# Mutating a nanobody against a Staphylococcus peroxiredoxin

The target was a peroxiredoxin from Staphylococcus, or possibly one domain of it, and the binder was a nanobody (VHH).

Target sequence: MGIIYQTTATNTGGRKGHVQTDDNKLEFRLAPPDNAKEDETNPEQLFATGYASCFNGAFYLILKRNGFRKAEPVVDLTVKLMDDPNSESPMLGVDI

Starting nanobody: EVQLVESGGGLVQAGGSLRLSCVASGITISNSLMAWYRQPPGNERDWVATILGLGYAYADSVKGRFTVSRDNAKNTLYLQMNSLEPEDTATYYCWDVNRKIWGQGTLVTVSS

The predicted pose of the binder on its target:
């Protein structure tokens, strides 16, 4: 089994920082949602976009393999930042 | 061991709405590739909609009018049918694609 593709993202400053891919195709400034400027995003938005894209790519293949060749699949994915009553840190929830 | 049971069919006037249910037992359908099909009287079964997790797809003839969904707590697949037309008259079946299991069907009749 070998690597088909890989990419690297580097974050500095965490949730109030910056993230960029090594090919410079993606670059974002980050802020918590309640304090974000118009050009700032958050890990939840980034994860949701990546996961939705990945899921629908696999879903396209599943549909074609199972005879749904004319289907045009769509994915709606919701990522939640949730309060964890057993921890001082919030936790990430994903509706599937 | 796996059963799919459809319900919610009936007689409805054109322009009306119905919601079909497909209750699954013997499996958890949250991660199953599920589909709705319909068989108009005297015709072959036609694909209506497919769902897998967060993903869904519709036949062109029902886009914008029908919505497929799932309630994981009730292990139930739904088909919400709005703006029904006489050509939607058919027996509607749910289908577990990978297990190749059909439900018994529920009849929908749309009168003009």
């Amino acid at each position: 089994m070998g690597i088909i593709y890989q990419t690297t993202a580097t974050n500095t400053g965490g949730r109030k920082g910056h993230v960029q891919t090594d090919d410079n195709k993606l670059e974002f400034r980050l802020a918590p949602p309640d304090n974000a400027k118009e050009d700032e995003t958050n890990p939840e938005q980034l994860f949701a976009t990546g996961y939705a894209s990945c899921f629908n790519g696999a879903f396209y293949l599943i549909l074609k393999r199972n005879g749904f060749r004319k289907a045009e699949p769509v994915v709606d994915l919701t990522v939640k930042l949730m309060d964890d009553p057993n921890s001082e840190s919030p936790m990430l929830g994903v509706d599937i | 061991e796996v059963q799919l049971v459809e319900s919610g069919g009936g007689l409805v006037q054109a322009g009306g709405s119905l919601r079909l249910s497909c209750v699954a037992s013997g499996i958890t359908i949250s991660n199953s590739l599920m589909a709705w099909y319909r068989q108009p009287p005297g015709n072959e079964r036609d694909w209506v909609a497919t769902i897998l997790g967060l993903g869904y797809a519709y036949a062109d003839s029902v886009k914008g009018r029908f919505t497929v969904s799932r309630d994981n707590a009730k292990n139930t697949l739904y088909l919400q049918m709005n703006s029904l037309e006489p050509e939607d008259t058919a027996t509607y079946y749910c289908w577990d694609v990978n297990r190749k299991i059909w439900g018994q069907g529920t009849l929908v009749t749309v009168s003009s």

Residues were numbered sequentially along each chain, not by an antibody scheme. The site on the target comprised a helix bearing Phe55, Phe59, Ile62, Leu63 and Asn66, a loop from Gly67 to Pro73, a strand from Val74 to Leu77, and the chain's end at Asp95 and Ile96.

All structures and outcomes were computed, so every statement about binding is a prediction rather than a measurement. Each mutant was built on and compared with the template, the best design up to that point.

## Gly55Lys

Gly55Lys, in CDR2, scored far below the template. The glycine had only grazed target Phe55, Phe59, Val74 and Val75, and with lysine the nanobody could not be placed reliably. A long, charged side chain probably fitted poorly against these nonpolar residues.

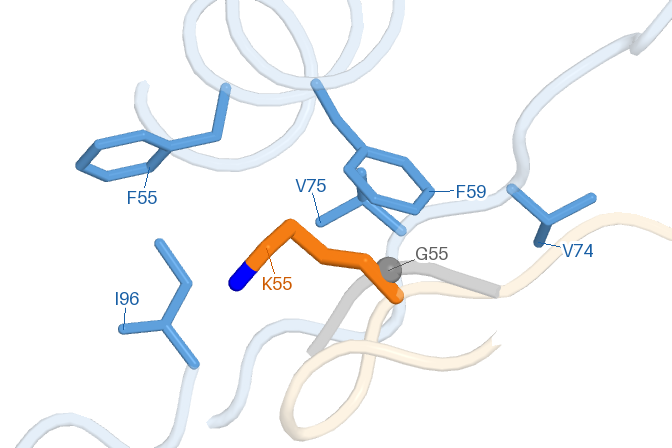
Gly55Lys beside target Phe55, Phe59, Val74 and Val75, with the old side chain gray, the new one orange and target residues blue. In every panel, a dashed line is a polar contact in that particular model; some don't hold up in repeat predictions, and the text doesn't count them.

## Leu54Trp

Leu54Trp, in CDR2, scored above the template and replaced it. Leucine had packed against target Val75, Leu77 and Ile96. Tryptophan gave up Val75 but also reached target Tyr51, Phe55, Val94 and Asp95, hydrogen bonding to the Asp95 backbone. The main-chain bond to target Asp76 remained. The broad ring plausibly covered this largely hydrophobic patch better.

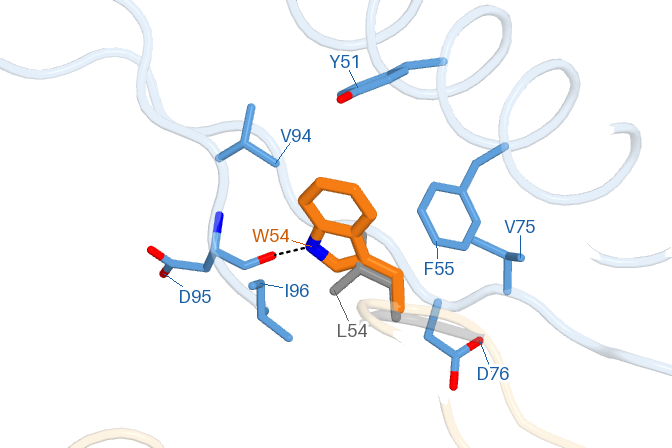
Leu54Trp among target Tyr51, Phe55, Val94, Asp95 and Ile96.

## Tyr56Arg

The CDR2 mutant Tyr56Arg scored below the template. Tyrosine had rested on target Val74 and Asp76 and hydrogen bonded to the latter. Arginine kept the backbone bond to Val74 and formed a salt bridge with Asp76, but lost the packing. The charge pair apparently did not make up for the ring.

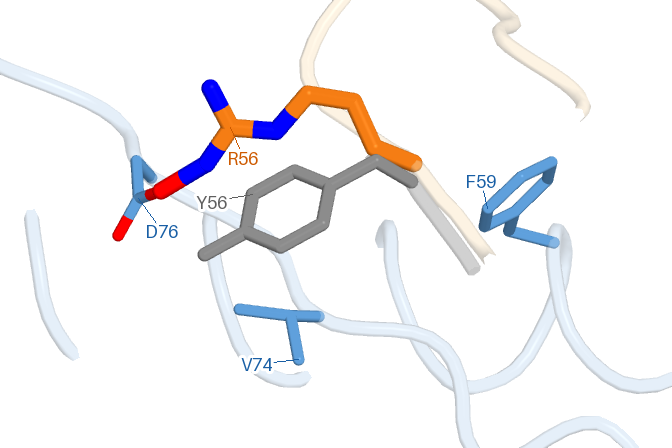
Tyr56Arg with target Phe59, Val74 and Asp76.

## Trp54Phe

Trp54Phe scored about level with the template, so tryptophan stayed. Phenylalanine touched the same target residues but lacked the ring nitrogen needed to bond to the backbone of target Asp95. That hydrogen bond therefore seemed to contribute little.

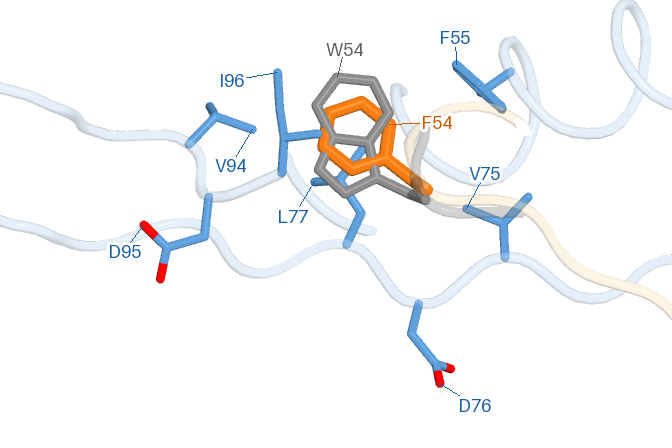
Trp54Phe near target Phe55, Leu77, Asp95 and Ile96.

## Gly55Ile

With Gly55Ile, the design scored far below the template. Glycine's light contact with the target helix and strand gave way to a complex with no dependable pose. Isoleucine is chemically suited to nonpolar neighbours, so the result pointed to a lack of room.

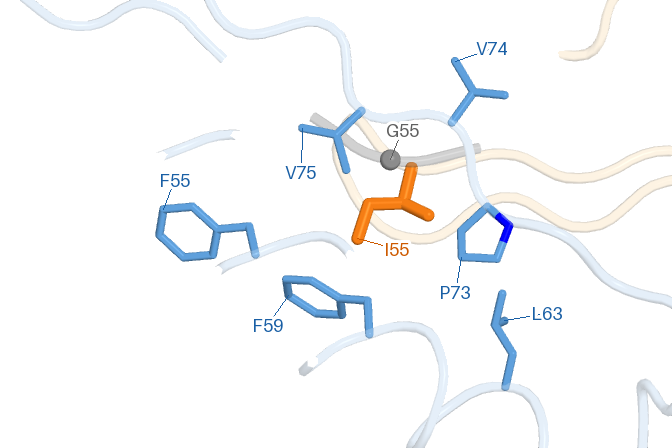
Gly55Ile with target Phe55, Phe59, Leu63, Pro73, Val74 and Val75.

## Gly55Asp

Gly55Asp also scored far below the template. No trustworthy pose emerged, leaving no new contacts to inspect. Aspartate would presumably have pushed both extra atoms and a charge into the nonpolar space beside the glycine.

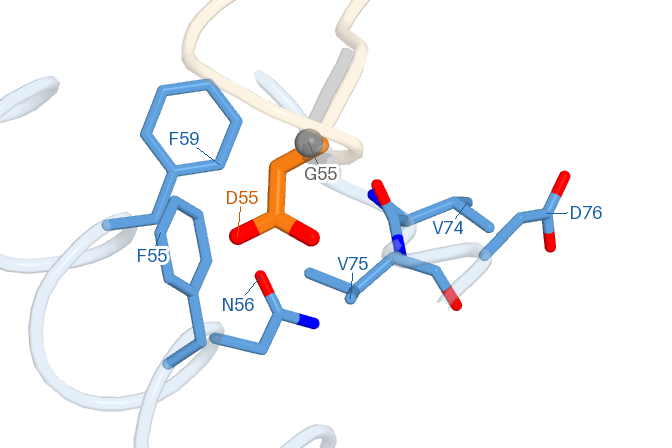
Gly55Asp laid onto the template's pose, near target Phe55, Asn56, Phe59 and Val75.

## Gly53Leu + Trp54Pro

The CDR2 pair Gly53Leu + Trp54Pro scored roughly even with the template and was not carried forward. Binder Gly53 had brushed target Phe55 and Ile96, whereas leucine packed against Ile96. Proline covered less than tryptophan, lying on target Phe55, Val75 and Ile96, and preserved the backbone bond to Asp76. Binder Leu52 also gained target Phe55. Gains may have offset losses, but the two mutations' effects could not be separated.

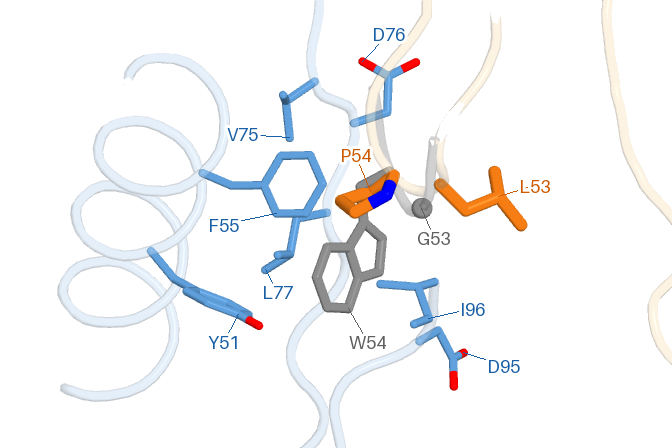
Gly53Leu + Trp54Pro near target Phe55, Val75, Asp76 and Ile96.

## Gly53Asp

Gly53Asp scored far below the template. Aspartate only skimmed target Ile96 and lost glycine's slight contact with Phe55. Next door, binder Trp54 came away from target Tyr51, Leu77 and Val94. A charge at the edge of the hydrophobic patch may have unseated the loop.

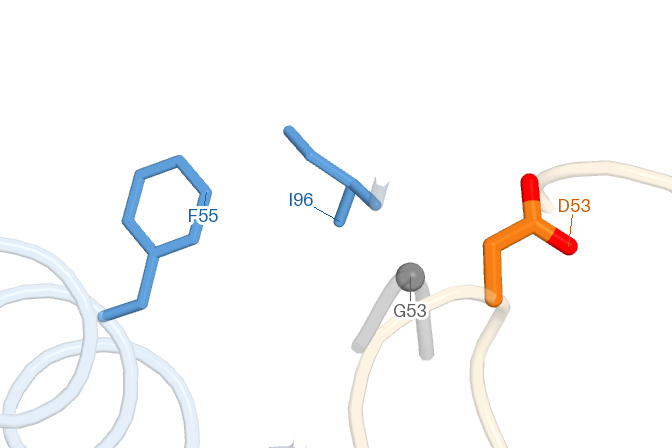
Gly53Asp beside target Phe55 and Ile96.

## Thr50Leu + Leu52Ile

Together, the CDR2 mutations Thr50Leu + Leu52Ile scored below the template. Binder Leu50 kept threonine's contact with target Leu63 and added Phe68, while binder Ile52 held target Phe59 but lost Ile62. Binder Leu33 also shifted from target Ile62 to Leu63. The altered fit along the helix may have outweighed the new contact, though neither mutation could be blamed alone.

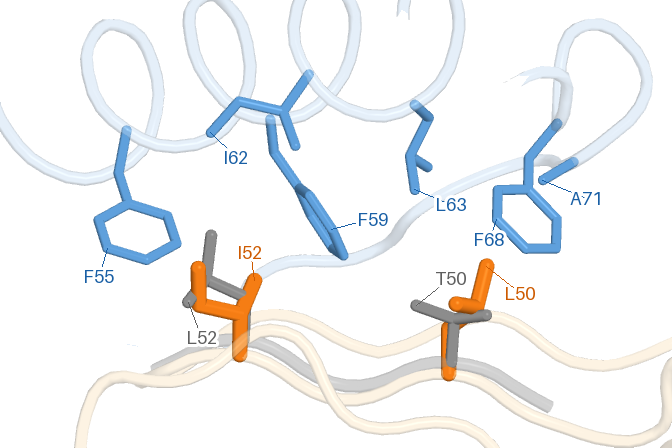
Thr50Leu + Leu52Ile facing target Phe59, Ile62, Leu63 and Phe68.

## Gly55Met

The Gly55Met mutant scored far below the template. Methionine packed against target Phe55, Phe59 and Val75, which glycine had scarcely reached. However, binder Trp54, while gaining target Val75, lost Tyr51, Val94 and its bond to the Asp95 backbone. Making room for methionine seemed to displace its neighbour.

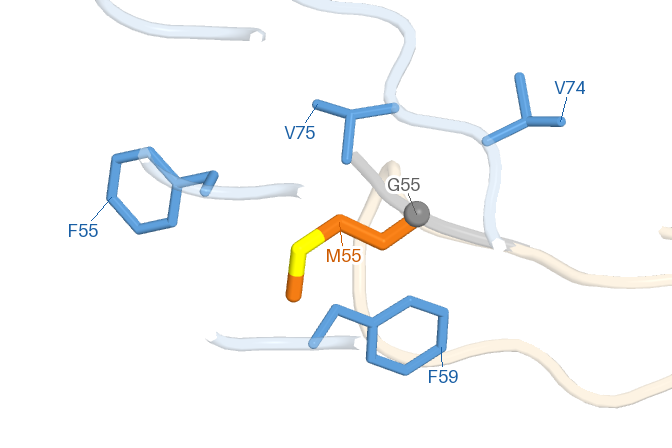
Gly55Met among target Phe55, Phe59, Val74 and Val75.

## Gly55Ala

Gly55Ala scored far below the template despite adding just a methyl group. Alanine made fuller contact with target Phe55 and Phe59, and binder Leu33 lost target Asn66. These small changes did not explain so large a drop. Since every replacement fared badly, the loop probably needed glycine's close approach or its unusual backbone freedom.

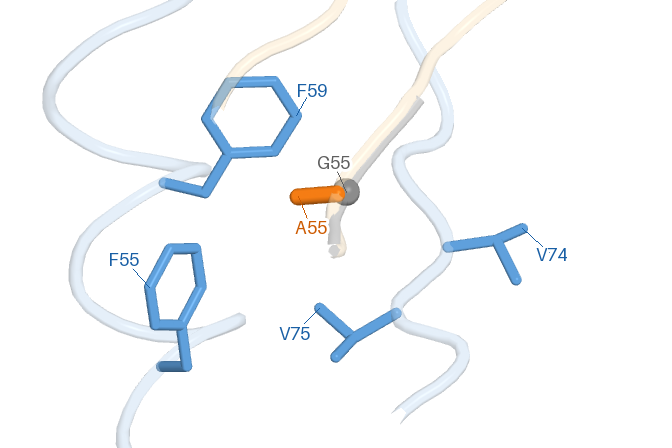
Gly55Ala next to target Phe55, Phe59, Val74 and Val75.

## Thr50Val

Thr50Val scored above the template and was carried forward alongside Trp54. Valine retained target Leu63 and added Phe68, which binder Ala35 in CDR1 now touched too. Valine has nearly threonine's shape, with a methyl in place of the hydroxyl, and this likely suited the nonpolar surroundings.

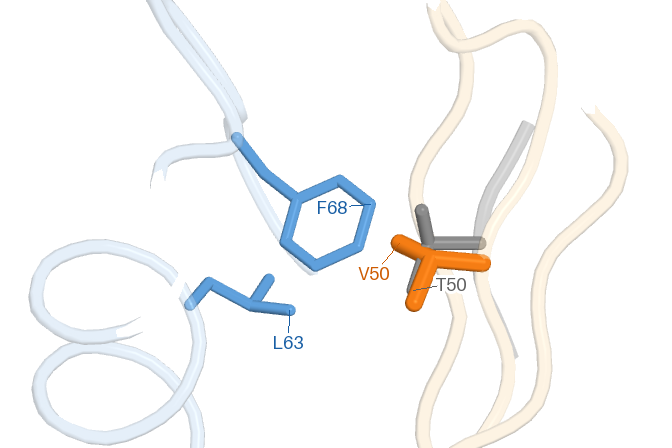
Thr50Val with target Leu63 and Phe68.

## Trp54Val

Trp54Val scored on a par with the template, which was kept. Valine lost target Tyr51, Val94 and Asp95 but retained Phe55, Asp76, Leu77 and Ile96, along with the backbone bond to Asp76. The centre of this patch appeared to matter more than tryptophan's full reach.

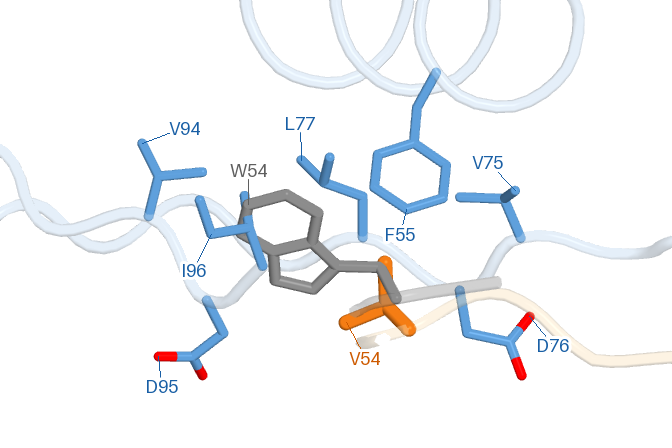
Trp54Val near target Phe55, Asp76, Leu77 and Ile96.

## Leu33Ser + Trp54Pro

Leu33Ser + Trp54Pro scored above the template and took its place, with Val50 retained. In CDR1, leucine had packed against target Ile62 and Asn66, whereas serine only brushed Phe59 and Ile62. Proline shed tryptophan's outer contacts and sat on target Phe55, Val75, Leu77 and Ile96, still bonded through its backbone to Asp76. The contacts did not readily explain the gain. Proline may have stiffened the loop in a useful shape, but neither mutation was tested alone.

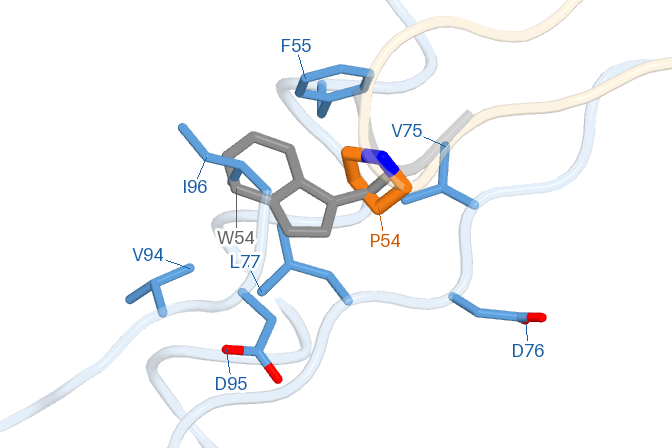
The Trp54Pro mutation with target Phe55, Val75, Asp76, Leu77 and Ile96.

## Pro54Met

Pro54Met scored below the template. Methionine kept the backbone bond and packed against target Asp76, Leu77 and Ile96, but lost Phe55 and Val75. The original leucine had also missed target Phe55, while tryptophan, phenylalanine, valine and proline all reached it. That contact may have counted for more than side-chain size.

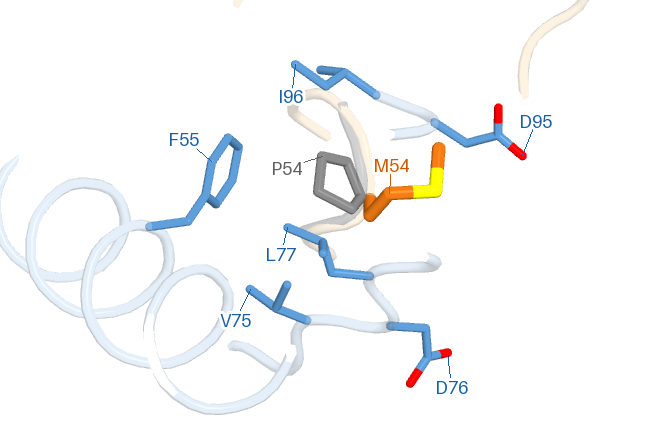
Pro54Met beside target Phe55, Val75, Asp76, Leu77 and Ile96.

## Val50Thr

The reversion Val50Thr scored far below the template. Threonine kept target Leu63 but exchanged Phe68 for Phe59. Binder Ala35 also lost target Phe68, and framework Trp47 lost a hydrogen bond to the backbone of target Arg69. This suggested that a nonpolar residue at position 50 helped seat the target loop against the nanobody.

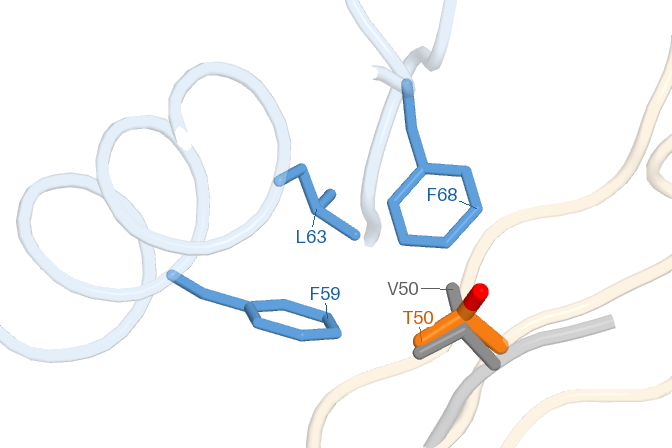
Val50Thr with target Phe59, Leu63 and Phe68.

## Gly53Asp + Tyr56Arg

Combining Gly53Asp + Tyr56Arg gave a mutant that scored far below the template. Glycine had lightly touched target Ile96 and tyrosine had engaged target Val74 and Asp76, but the mutant could not be positioned with confidence. Each mutation had been unfavourable on an earlier template, and their penalties probably persisted here.

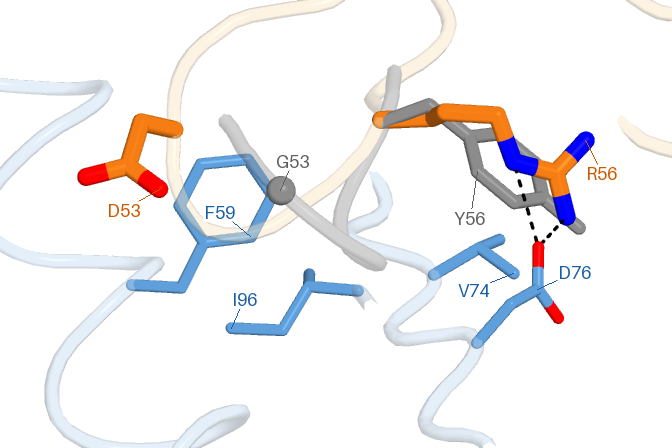
Gly53Asp + Tyr56Arg near target Phe59, Val74, Asp76 and Ile96.

## Leu33Ser + Thr50Val + Leu54Pro and the target's preferences

The best design differed from the start by Leu33Ser + Thr50Val + Leu54Pro. It scored far above the starting nanobody, and its interface was predicted with confidence.

Final nanobody: EVQLVESGGGLVQAGGSLRLSCVASGITISNSSMAWYRQPPGNERDWVAVILGPGYAYADSVKGRFTVSRDNAKNTLYLQMNSLEPEDTATYYCWDVNRKIWGQGTLVTVSS

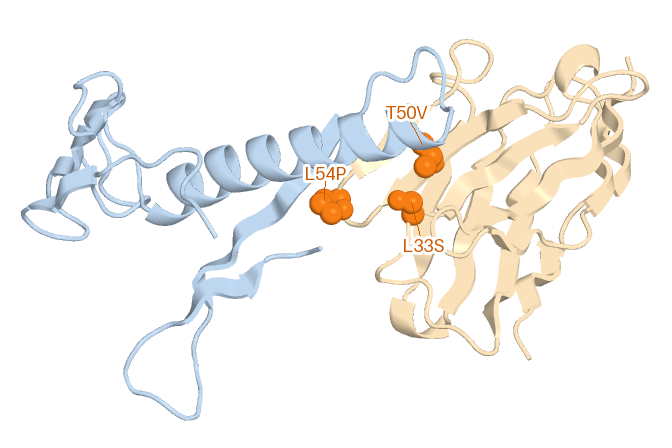
The whole final complex, with the target pale blue, the binder pale orange and the side chains that differ from the start as orange spheres.

CDR2 carried much of the modelled interface. Binder Pro54 and Tyr56 formed backbone hydrogen bonds with target Asp76 and Val74, binder Leu52 lay on target Phe55 and Phe59, and binder Ala57 met target Pro73. Target Phe68 was surrounded by binder Ala35, Tyr37, Trp47, Val50 and Val97, while binder Lys63 formed a salt bridge with target Glu72.

On the binder, the predictions favored glycine at 55, valine over threonine at 50, and tyrosine over arginine at 56. At 54 they favored a hydrophobic residue, large or compact, that reached target Phe55, with the best result coming from proline paired with serine at 33. They disfavored every side chain tried at 55, aspartate at 53, methionine in place of proline at 54, and the combination Thr50Leu + Leu52Ile. Overall, they favored a close nonpolar fit with intact backbone pairing over added charge in CDR2.